# Minibinder design against a RimJ/RimL family N-acetyltransferase

The binder covers a patch near the target's C-terminus, where a helix lies beside an exposed strand edge and a glycine-rich loop. The target is a RimJ/RimL family protein N-acetyltransferase from Streptomycetaceae. The 74-residue starting design pairs its first strand with that edge and lays its third helix across the patch.

Target sequence: MTVVIVDGEPVVTGGEPAAPDGIDVLRPTDRDAVARLFAACSAETVRLRFWGGRREFPRDHLDALLAGPPAEHDAVVAHRGGRDQLVGIAGFAAGPDGRPGSGELGVLVVDAWQRQGVGTAMIGLLLARARARGVEQVVANVLPGRHGLLAALGRRLEPVRASFTGDGLTGVYKLAPTV

Starting design: SLELEQPEILKIGNAFLKEVKRKYGTVAVSNFSPEDFEKVILKYRPDAKEEEIKNVFGFIVALVKEGLLVLQEN

Predicted starting complex, target first:
Amino acid sequence: MTVVIVDGEPVVTGGEPAAPDGIDVLRPTDRDAVARLFAACSAETVRLRFWGGRREFPRDHLDALLAGPPAEHDAVVAHRGGRDQLVGIAGFAAGPDGRPGSGELGVLVVDAWQRQGVGTAMIGLLLARARARGVEQVVANVLPGRHGLLAALGRRLEPVRASFTGDGLTGVYKLAPTV
Amino acid sequence: SLELEQPEILKIGNAFLKEVKRKYGTVAVSNFSPEDFEKVILKYRPDAKEEEIKNVFGFIVALVKEGLLVLQEN
């Protein structure tokens, strides 16, 4: 991975990338590529992302991500070997909880590319974009088995609190304002 | 559900790391025991349920691995 995280901002050093093919903003024409990405994920990866089995990427959610606008729904993708060869997608959805400048994060990475910095790179760009829009707080909801994702967010963001049930964890993080 | 503010998470986590060091002489993830963690967290949150405690323990382990929870010696 070539993205260096500084205060929750992705920073590509002046050196050459050593990570997989690039990270990009989701385009309206990426629907089929996202469908192929989903189909390539294991059932466990899908369950951990969507809290249950799914035959396809949830249609209403994908429609919203493709439509935007970024203030309501934003998404970035990771690709390898070609722009339409996706290995991951990360999404932001403005929170229904009514707090101005808040939103919920979700990350999906195909199994073969997990734990190689792909999710970190996508989240870095997504958060940089959210910060530029004035987002102040993000929420991540994970199942057991993804504790590490929440902990890793704490390296980039200021943790506020966490909520625990028998079936999951929710982390609340401040997105530090730009200086 | 069990809701913990960040300072509370760090306080409970540090208390657990102190117990690990007391019991094993060093703080290493290989010495982390959910049974030991349960005894520690119940002193701070006697309302915590077993299934919640398991998930707090998993999060504490993850924080240590990320370098976000380190034993405070003061």

Every gain, loss and neutral result below, like every structure, is a computational estimate rather than a measurement. Each variant is built from and compared with the working design, the best one so far.

## 1. F59L

Binder Phe59, in helix 3, nestles among target Leu150, Ala151, Phe164 and Leu169. With leucine in its place, predicted affinity falls sharply.

Leu59 reaches only Phe164, and binder Glu3 loses its salt bridge to target Arg161. Leucine is probably too small to span the hydrophobic surface between the target's helix and strand.

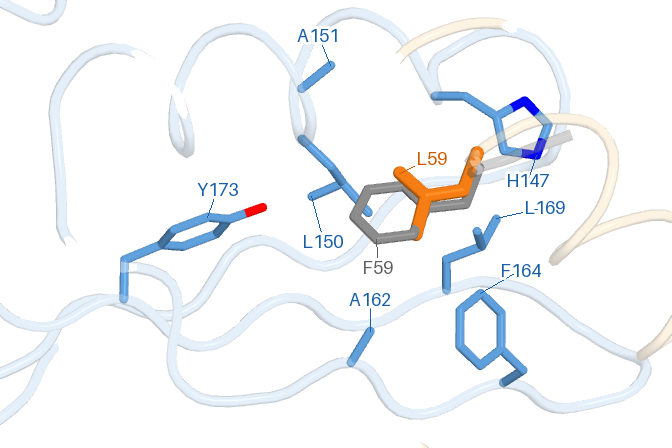
F59L beside target Leu150, Ala151, Phe164 and Leu169, with the old side chain gray, the new one orange and target residues blue. Only one of the repeated predictions is pictured each time, with dashes for its possible hydrogen bonds; the text goes by what most predictions agree on, which may be fewer bonds.

## 2. N55Y/F59H/L68K

Along with Phe59, this variant replaces binder Asn55, which hydrogen-bonds to target His147, Thr165 and Gly166, and loop residue Leu68, which rests on target Gly154 and Arg155. It underperforms badly in silico.

Tyr55 spreads over target Pro144 and Phe164 through Gly166, and Lys68 hydrogen-bonds to the Gly154 backbone, but His59 touches only Phe164. The lost hydrophobic packing may outweigh the new contacts.

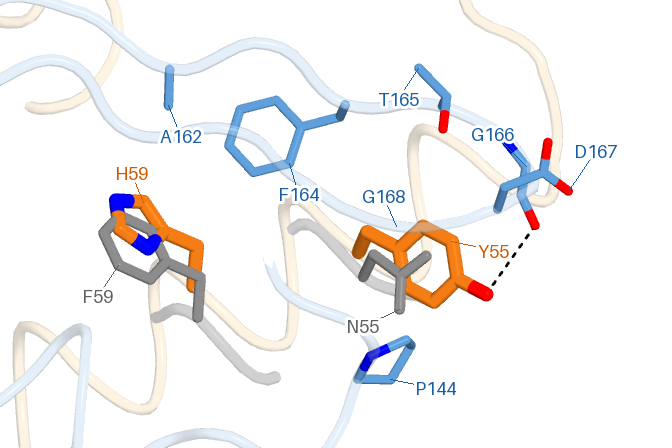
N55Y and F59H near target Pro144, Phe164, Thr165 and Gly166.

## 3. V56Y

Binder Val56, which touches target Phe164 from helix 3, becomes tyrosine. Predicted affinity decreases greatly.

The binder cannot be placed reliably on the target, so there are no new contacts to read. A large ring tipped with a hydroxyl may be hard to bury in these surroundings.

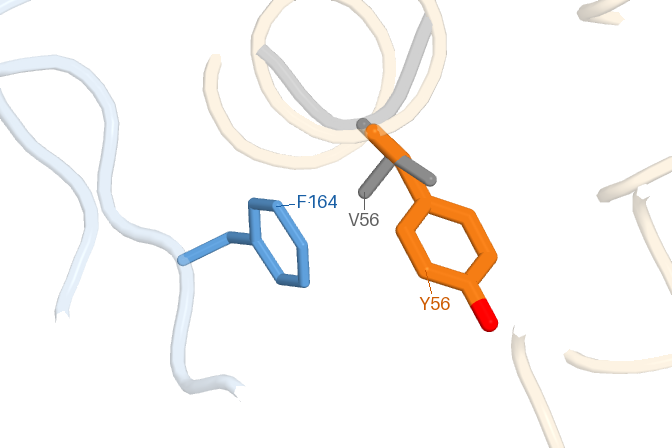
V56Y beside target Phe164, laid onto the working design's pose.

## 4. L2P/E3Q/G67Y

In binder strand 1, Leu2 pairs backbone to backbone with target Phe164, and Glu3 forms a salt bridge with target Arg161. Binder Gly67, in a loop, has no lasting target contact. Swapping all three makes predicted affinity fall steeply.

No dependable binding mode emerges. Proline lacks a backbone NH and could disrupt strand pairing, though the other swaps may contribute.

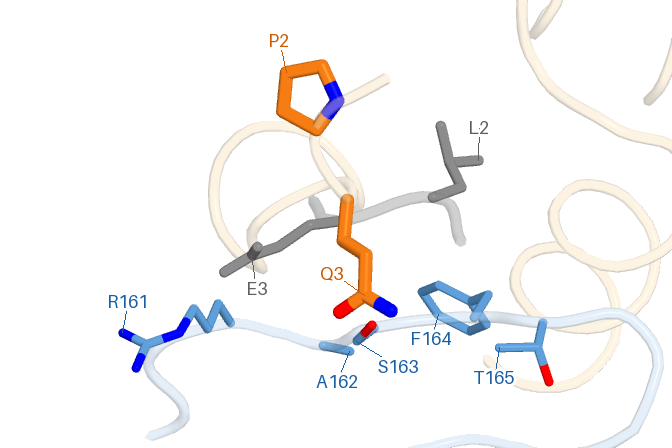
L2P and E3Q near target Arg161 and Phe164, overlaid on the working design's pose.

## 5. F59M

Methionine replaces binder Phe59, whose ring links target Leu150 and Ala151 to Phe164 and Leu169. The variant underperforms by a wide margin in silico.

Its position on the target is uncertain. Together with F59L, this suggests that hydrophobicity alone is insufficient and that the site prefers a broad, rigid ring.

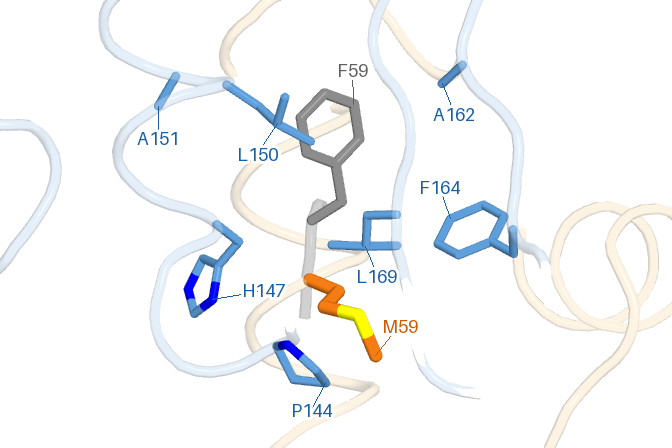
F59M among target Leu150, Ala151, Phe164 and Leu169.

## 6. E52R

This swap reverses the charge of binder Glu52, a helix 3 residue lying against target Thr165. Predicted affinity falls a long way.

The modelled complex is unreliable, and Glu52 has no salt bridge to the target to lose, so the contacts leave the result unexplained.

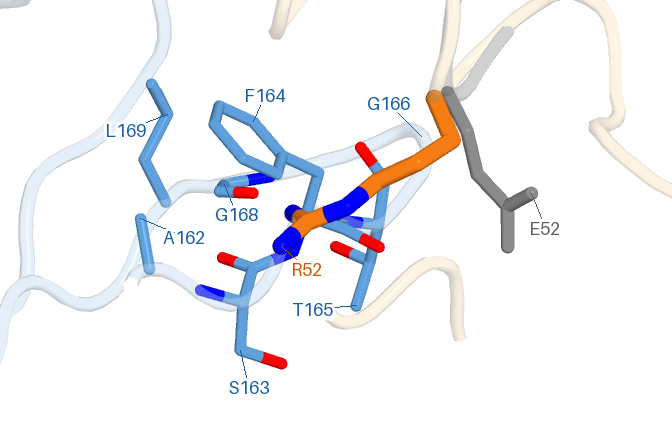
E52R near target Phe164, Thr165 and Gly166, superimposed on the working design's pose.

## 7. L4H/E52I/F59Q

Binder Leu4 pairs with the backbone of target Ala162 and touches Phe164. It changes together with Glu52, next to target Thr165, and Phe59, on the hydrophobic patch. The result is a large decrease in predicted affinity.

No clear docking is found. Polar side chains at positions 4 and 59 plausibly suit the surface around Phe164 poorly, but the swaps cannot be separated.

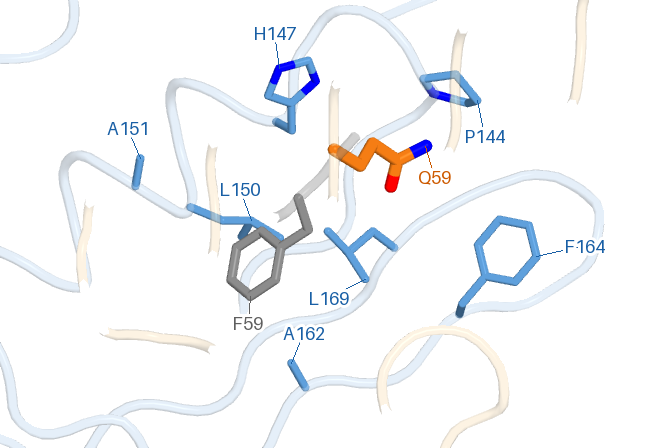
F59Q facing target Leu150, Phe164 and Leu169.

## 8. L2I/V56F/L63F

Three hydrophobic binder residues change: Leu2, paired with the backbone of target Phe164; Val56, also against Phe164; and Leu63, in helix 3 against target Ala151. Predicted affinity increases, and this becomes the working design.

Ile2 keeps the backbone bond and now packs against Phe164, as do binder Phe56 and Glu52. Phe63 reaches target Pro159 as well as Ala151, and binder Ile9 meets target Ala162. Broader nonpolar packing seems to outweigh losing the Glu3 salt bridge and Leu4's contact with Phe164, although no single swap can take the credit.

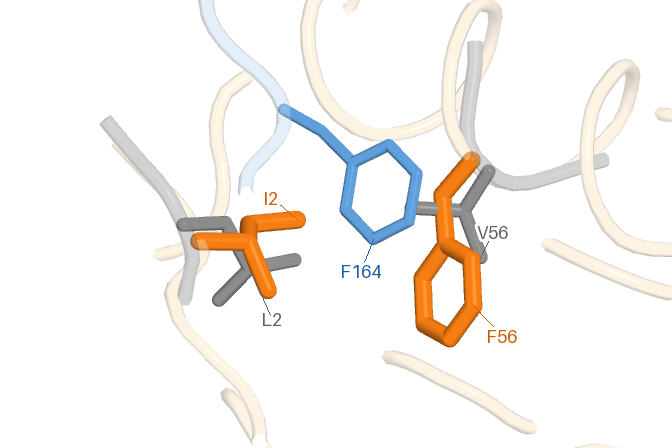
L2I and V56F around target Phe164.

## 9. E5A

Binder Glu5, in strand 1 alongside target Arg161, is trimmed to alanine. Predicted affinity is essentially unchanged, and the working design keeps Glu5.

Ala5 only grazes target Val160 and Arg161. The glutamate apparently adds little, despite the positive charge nearby.

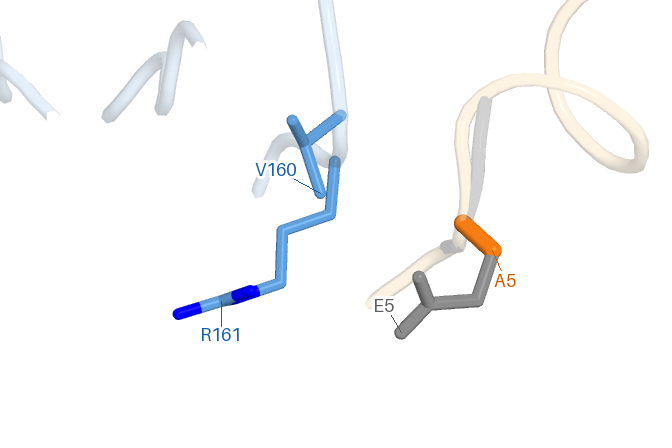
E5A next to target Val160 and Arg161.

## 10. E3T/E52D/N55S

Three binder side chains shorten. Glu3 touches target Ser163, Glu52 touches Phe164 and Thr165, and Asn55 hydrogen-bonds to His147 and Thr165 while resting on Leu169. In silico, the variant underperforms heavily.

Thr3 hydrogen-bonds to Ser163 and Asp52 to the target's Gly166 backbone, while Ser55 keeps both bonds but loses Leu169. Extra hydrogen bonds, which compete with water, may not repay that packing, though the contacts hardly explain so large a drop.

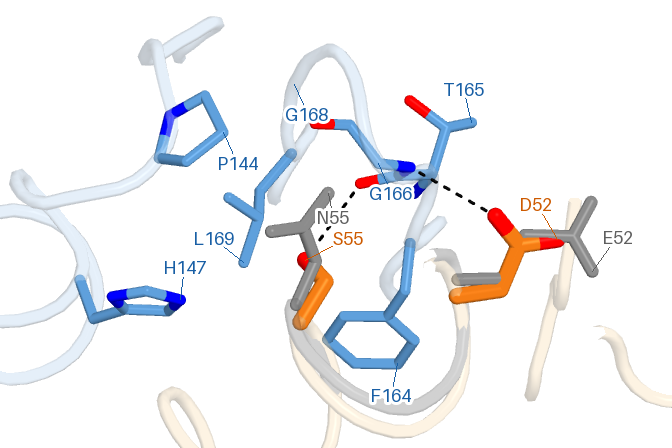
E52D and N55S near target His147, Thr165, Gly166 and Leu169.

## 11. Y44F/F56V/E66S

Binder Tyr44, in helix 2, makes no consistent target contact. Phe56 sits on target Phe164, and Glu66, in helix 3, touches target Ala151 and forms a salt bridge with Arg155. With all three replaced, predicted affinity decreases sharply.

Phe44 stays off the interface and Ser66 loses the salt bridge. Val56 still meets Phe164, but binder Glu52 no longer does. Both the missing charge pair and the smaller side chain at 56 could be responsible.

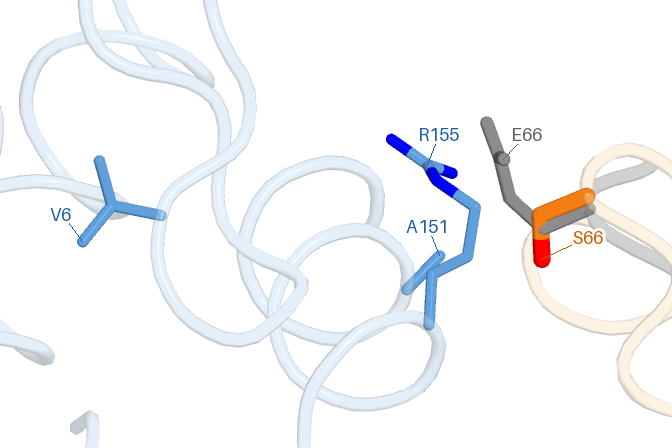
E66S beside target Ala151 and Arg155.

## 12. E3D/E52R/L68I

These swaps affect binder Glu3, on target Ser163; Glu52, on Phe164 and Thr165; and Leu68, on Ala151, Gly154 and Arg155. Predicted affinity falls far below that of the working design.

The binder finds no convincing placement. E52R is a reasonable suspect, given its effect alone in variant 6.

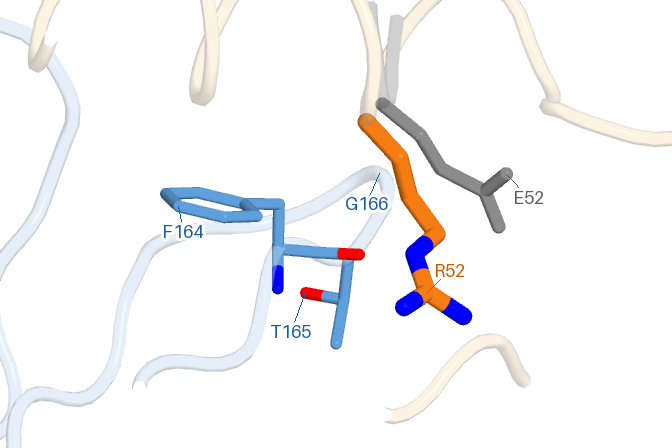
E52R near target Phe164, Thr165 and Gly166, laid onto the working design's pose.

## 13. I9L/F56V/E66F

Binder Ile9, in helix 1, contacts target Ala162, while Phe56 meets target Phe164 and Glu66 pairs with target Arg155. Replacing them gives a variant that greatly underperforms in silico.

Its geometry is too uncertain to interpret. Like variant 11, it removes both the ring at 56 and the acid at 66, which may be a shared cause.

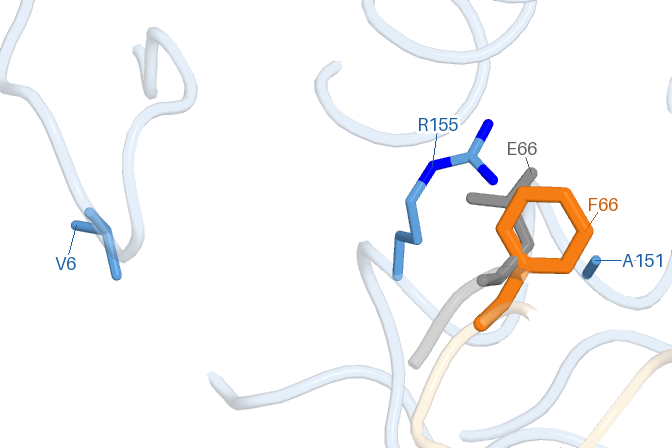
E66F beside target Ala151 and Arg155.

## 14. N55Q

Binder Asn55 hydrogen-bonds to the backbone of target Thr165, touches Leu169 and uses its own backbone to bond with His147. Glutamine lengthens it by one methylene. Predicted affinity decreases steeply.

No trustworthy complex results. Asparagine's reach may match the target loop closely, a reading consistent with the serine and tyrosine variants, although both carry other swaps.

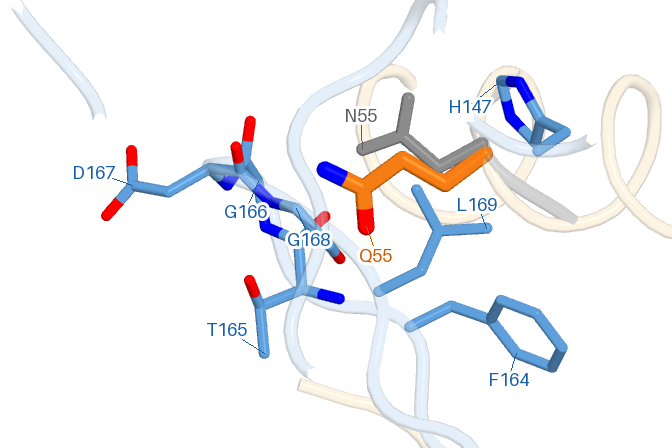
N55Q near target His147, Thr165 and Leu169, overlaid on the working design's pose.

## 15. E5L/G58H/E66Y

Binder Glu5 lies along target Arg161, Gly58 in helix 3 just brushes target His147, and Glu66 pairs with target Arg155. When all three change, predicted affinity falls drastically.

The binding mode is unresolved. Since position 5 tolerates alanine, the lost charge at 66 or a poor fit of the new rings seems the likelier cause.

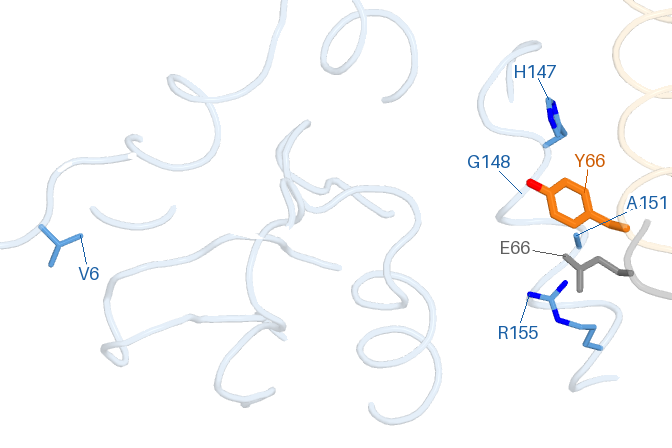
E66Y near target His147, Ala151 and Arg155.

## 16. E5Y/F56M/F63L

This variant replaces binder Glu5, beside target Arg161, along with Phe56, on target Phe164, and Phe63, on target Ala151 and Pro159. It underperforms in silico.

Tyr5 touches target Val160 and Arg161, and binder Glu3 regains its salt bridge. Met56 still contacts Phe164, but binder Ile2 and Glu52 stop packing there, and Leu63 falls short of Pro159. Thinner hydrophobic coverage probably costs more than the salt bridge returns.

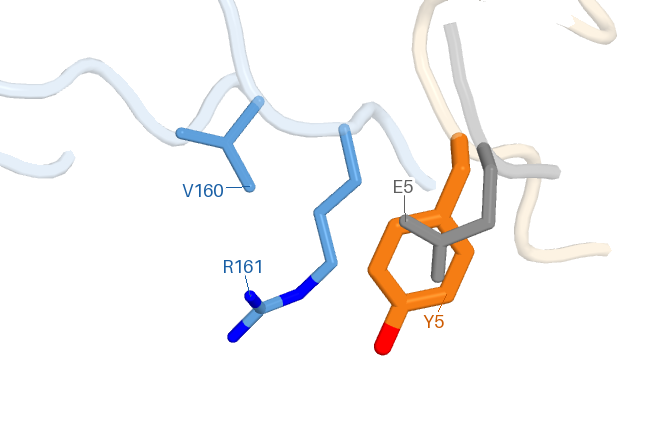
E5Y next to target Val160 and Arg161.

## 17. L4M/A62T/E66V

The swaps fall on binder Leu4, paired with the backbone of target Ala162; Ala62, in helix 3 against target His147; and Glu66, the partner of target Arg155. A large decrease in predicted affinity follows.

The binder has no well-defined position. Threonine and valine are β-branched and may strain helix 3, and valine cannot form the salt bridge.

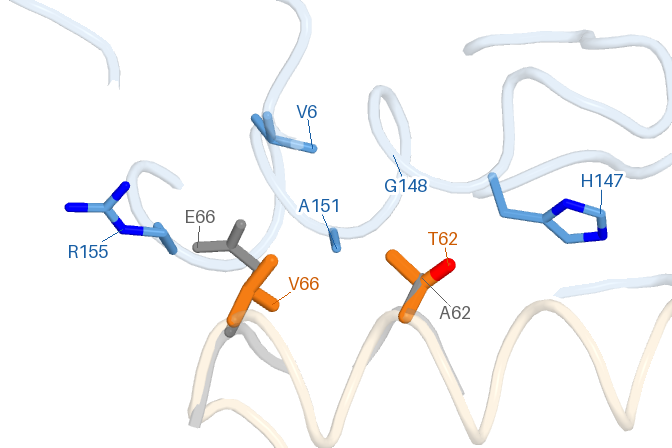
A62T and E66V near target His147, Ala151 and Arg155, superimposed on the working design's pose.

## 18. G58L

Binder Gly58, in helix 3, has no side chain and only skims target His147. With leucine there, predicted affinity rises, and the swap joins the working design.

Leu58 lies against target Pro144 and His147, while binder Asn55 and Ala62 give up their His147 contacts. Leucine probably covers surface that glycine leaves open, and it may also steady the helix.

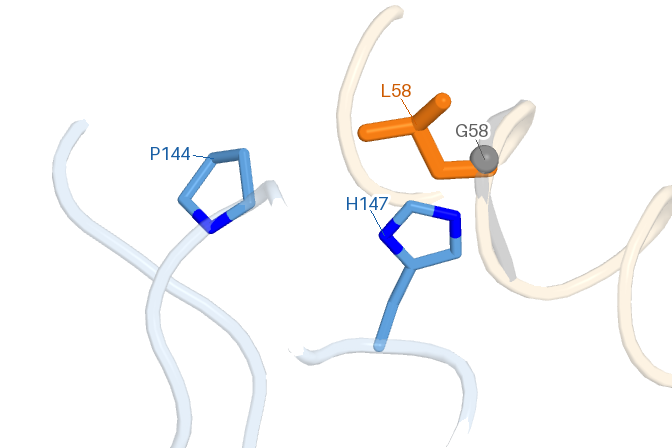
G58L beside target Pro144 and His147.

## The final design and what the target favors

The best design carries L2I/V56F/G58L/L63F, from variants 8 and 18. It far outperforms the starting design in silico, and its interface is modelled with confidence.

Final design: SIELEQPEILKIGNAFLKEVKRKYGTVAVSNFSPEDFEKVILKYRPDAKEEEIKNFFLFIVAFVKEGLLVLQEN

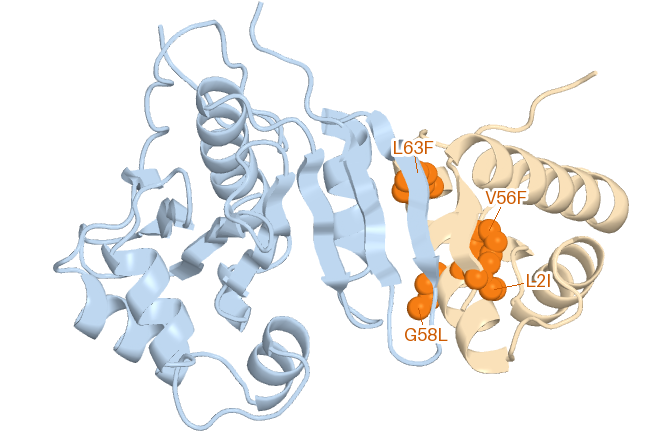
The final complex, with the target pale blue, the binder pale orange and side chains that differ from the start as orange spheres.

The predictions favor a binder that pairs with the target's strand edge and covers the adjacent hydrophobic surface. The backbones of binder positions 2, 4 and 6 bond to target Phe164, Ala162 and Val160, while position 5 tolerates alanine. Phenylalanine is strongly preferred at 59, bridging target Leu150 and Phe164. Ile2, Phe56 and Phe63 are favored as a set, covering target Phe164, Ala151 and Pro159, and Leu58, on target Pro144 and His147, helps in its own right.

At the rim, the predictions favor keeping binder Asn55 and Glu52 against the target's Thr165 loop. Binder Glu66 and Leu68, by target Arg155, also look worth retaining, though neither is tested alone. The swaps predicted to be costly are smaller, flexible or polar replacements for Phe59, glutamine at 55, tyrosine at 56 and arginine at 52. On weaker evidence, proline in the pairing strand is also best avoided.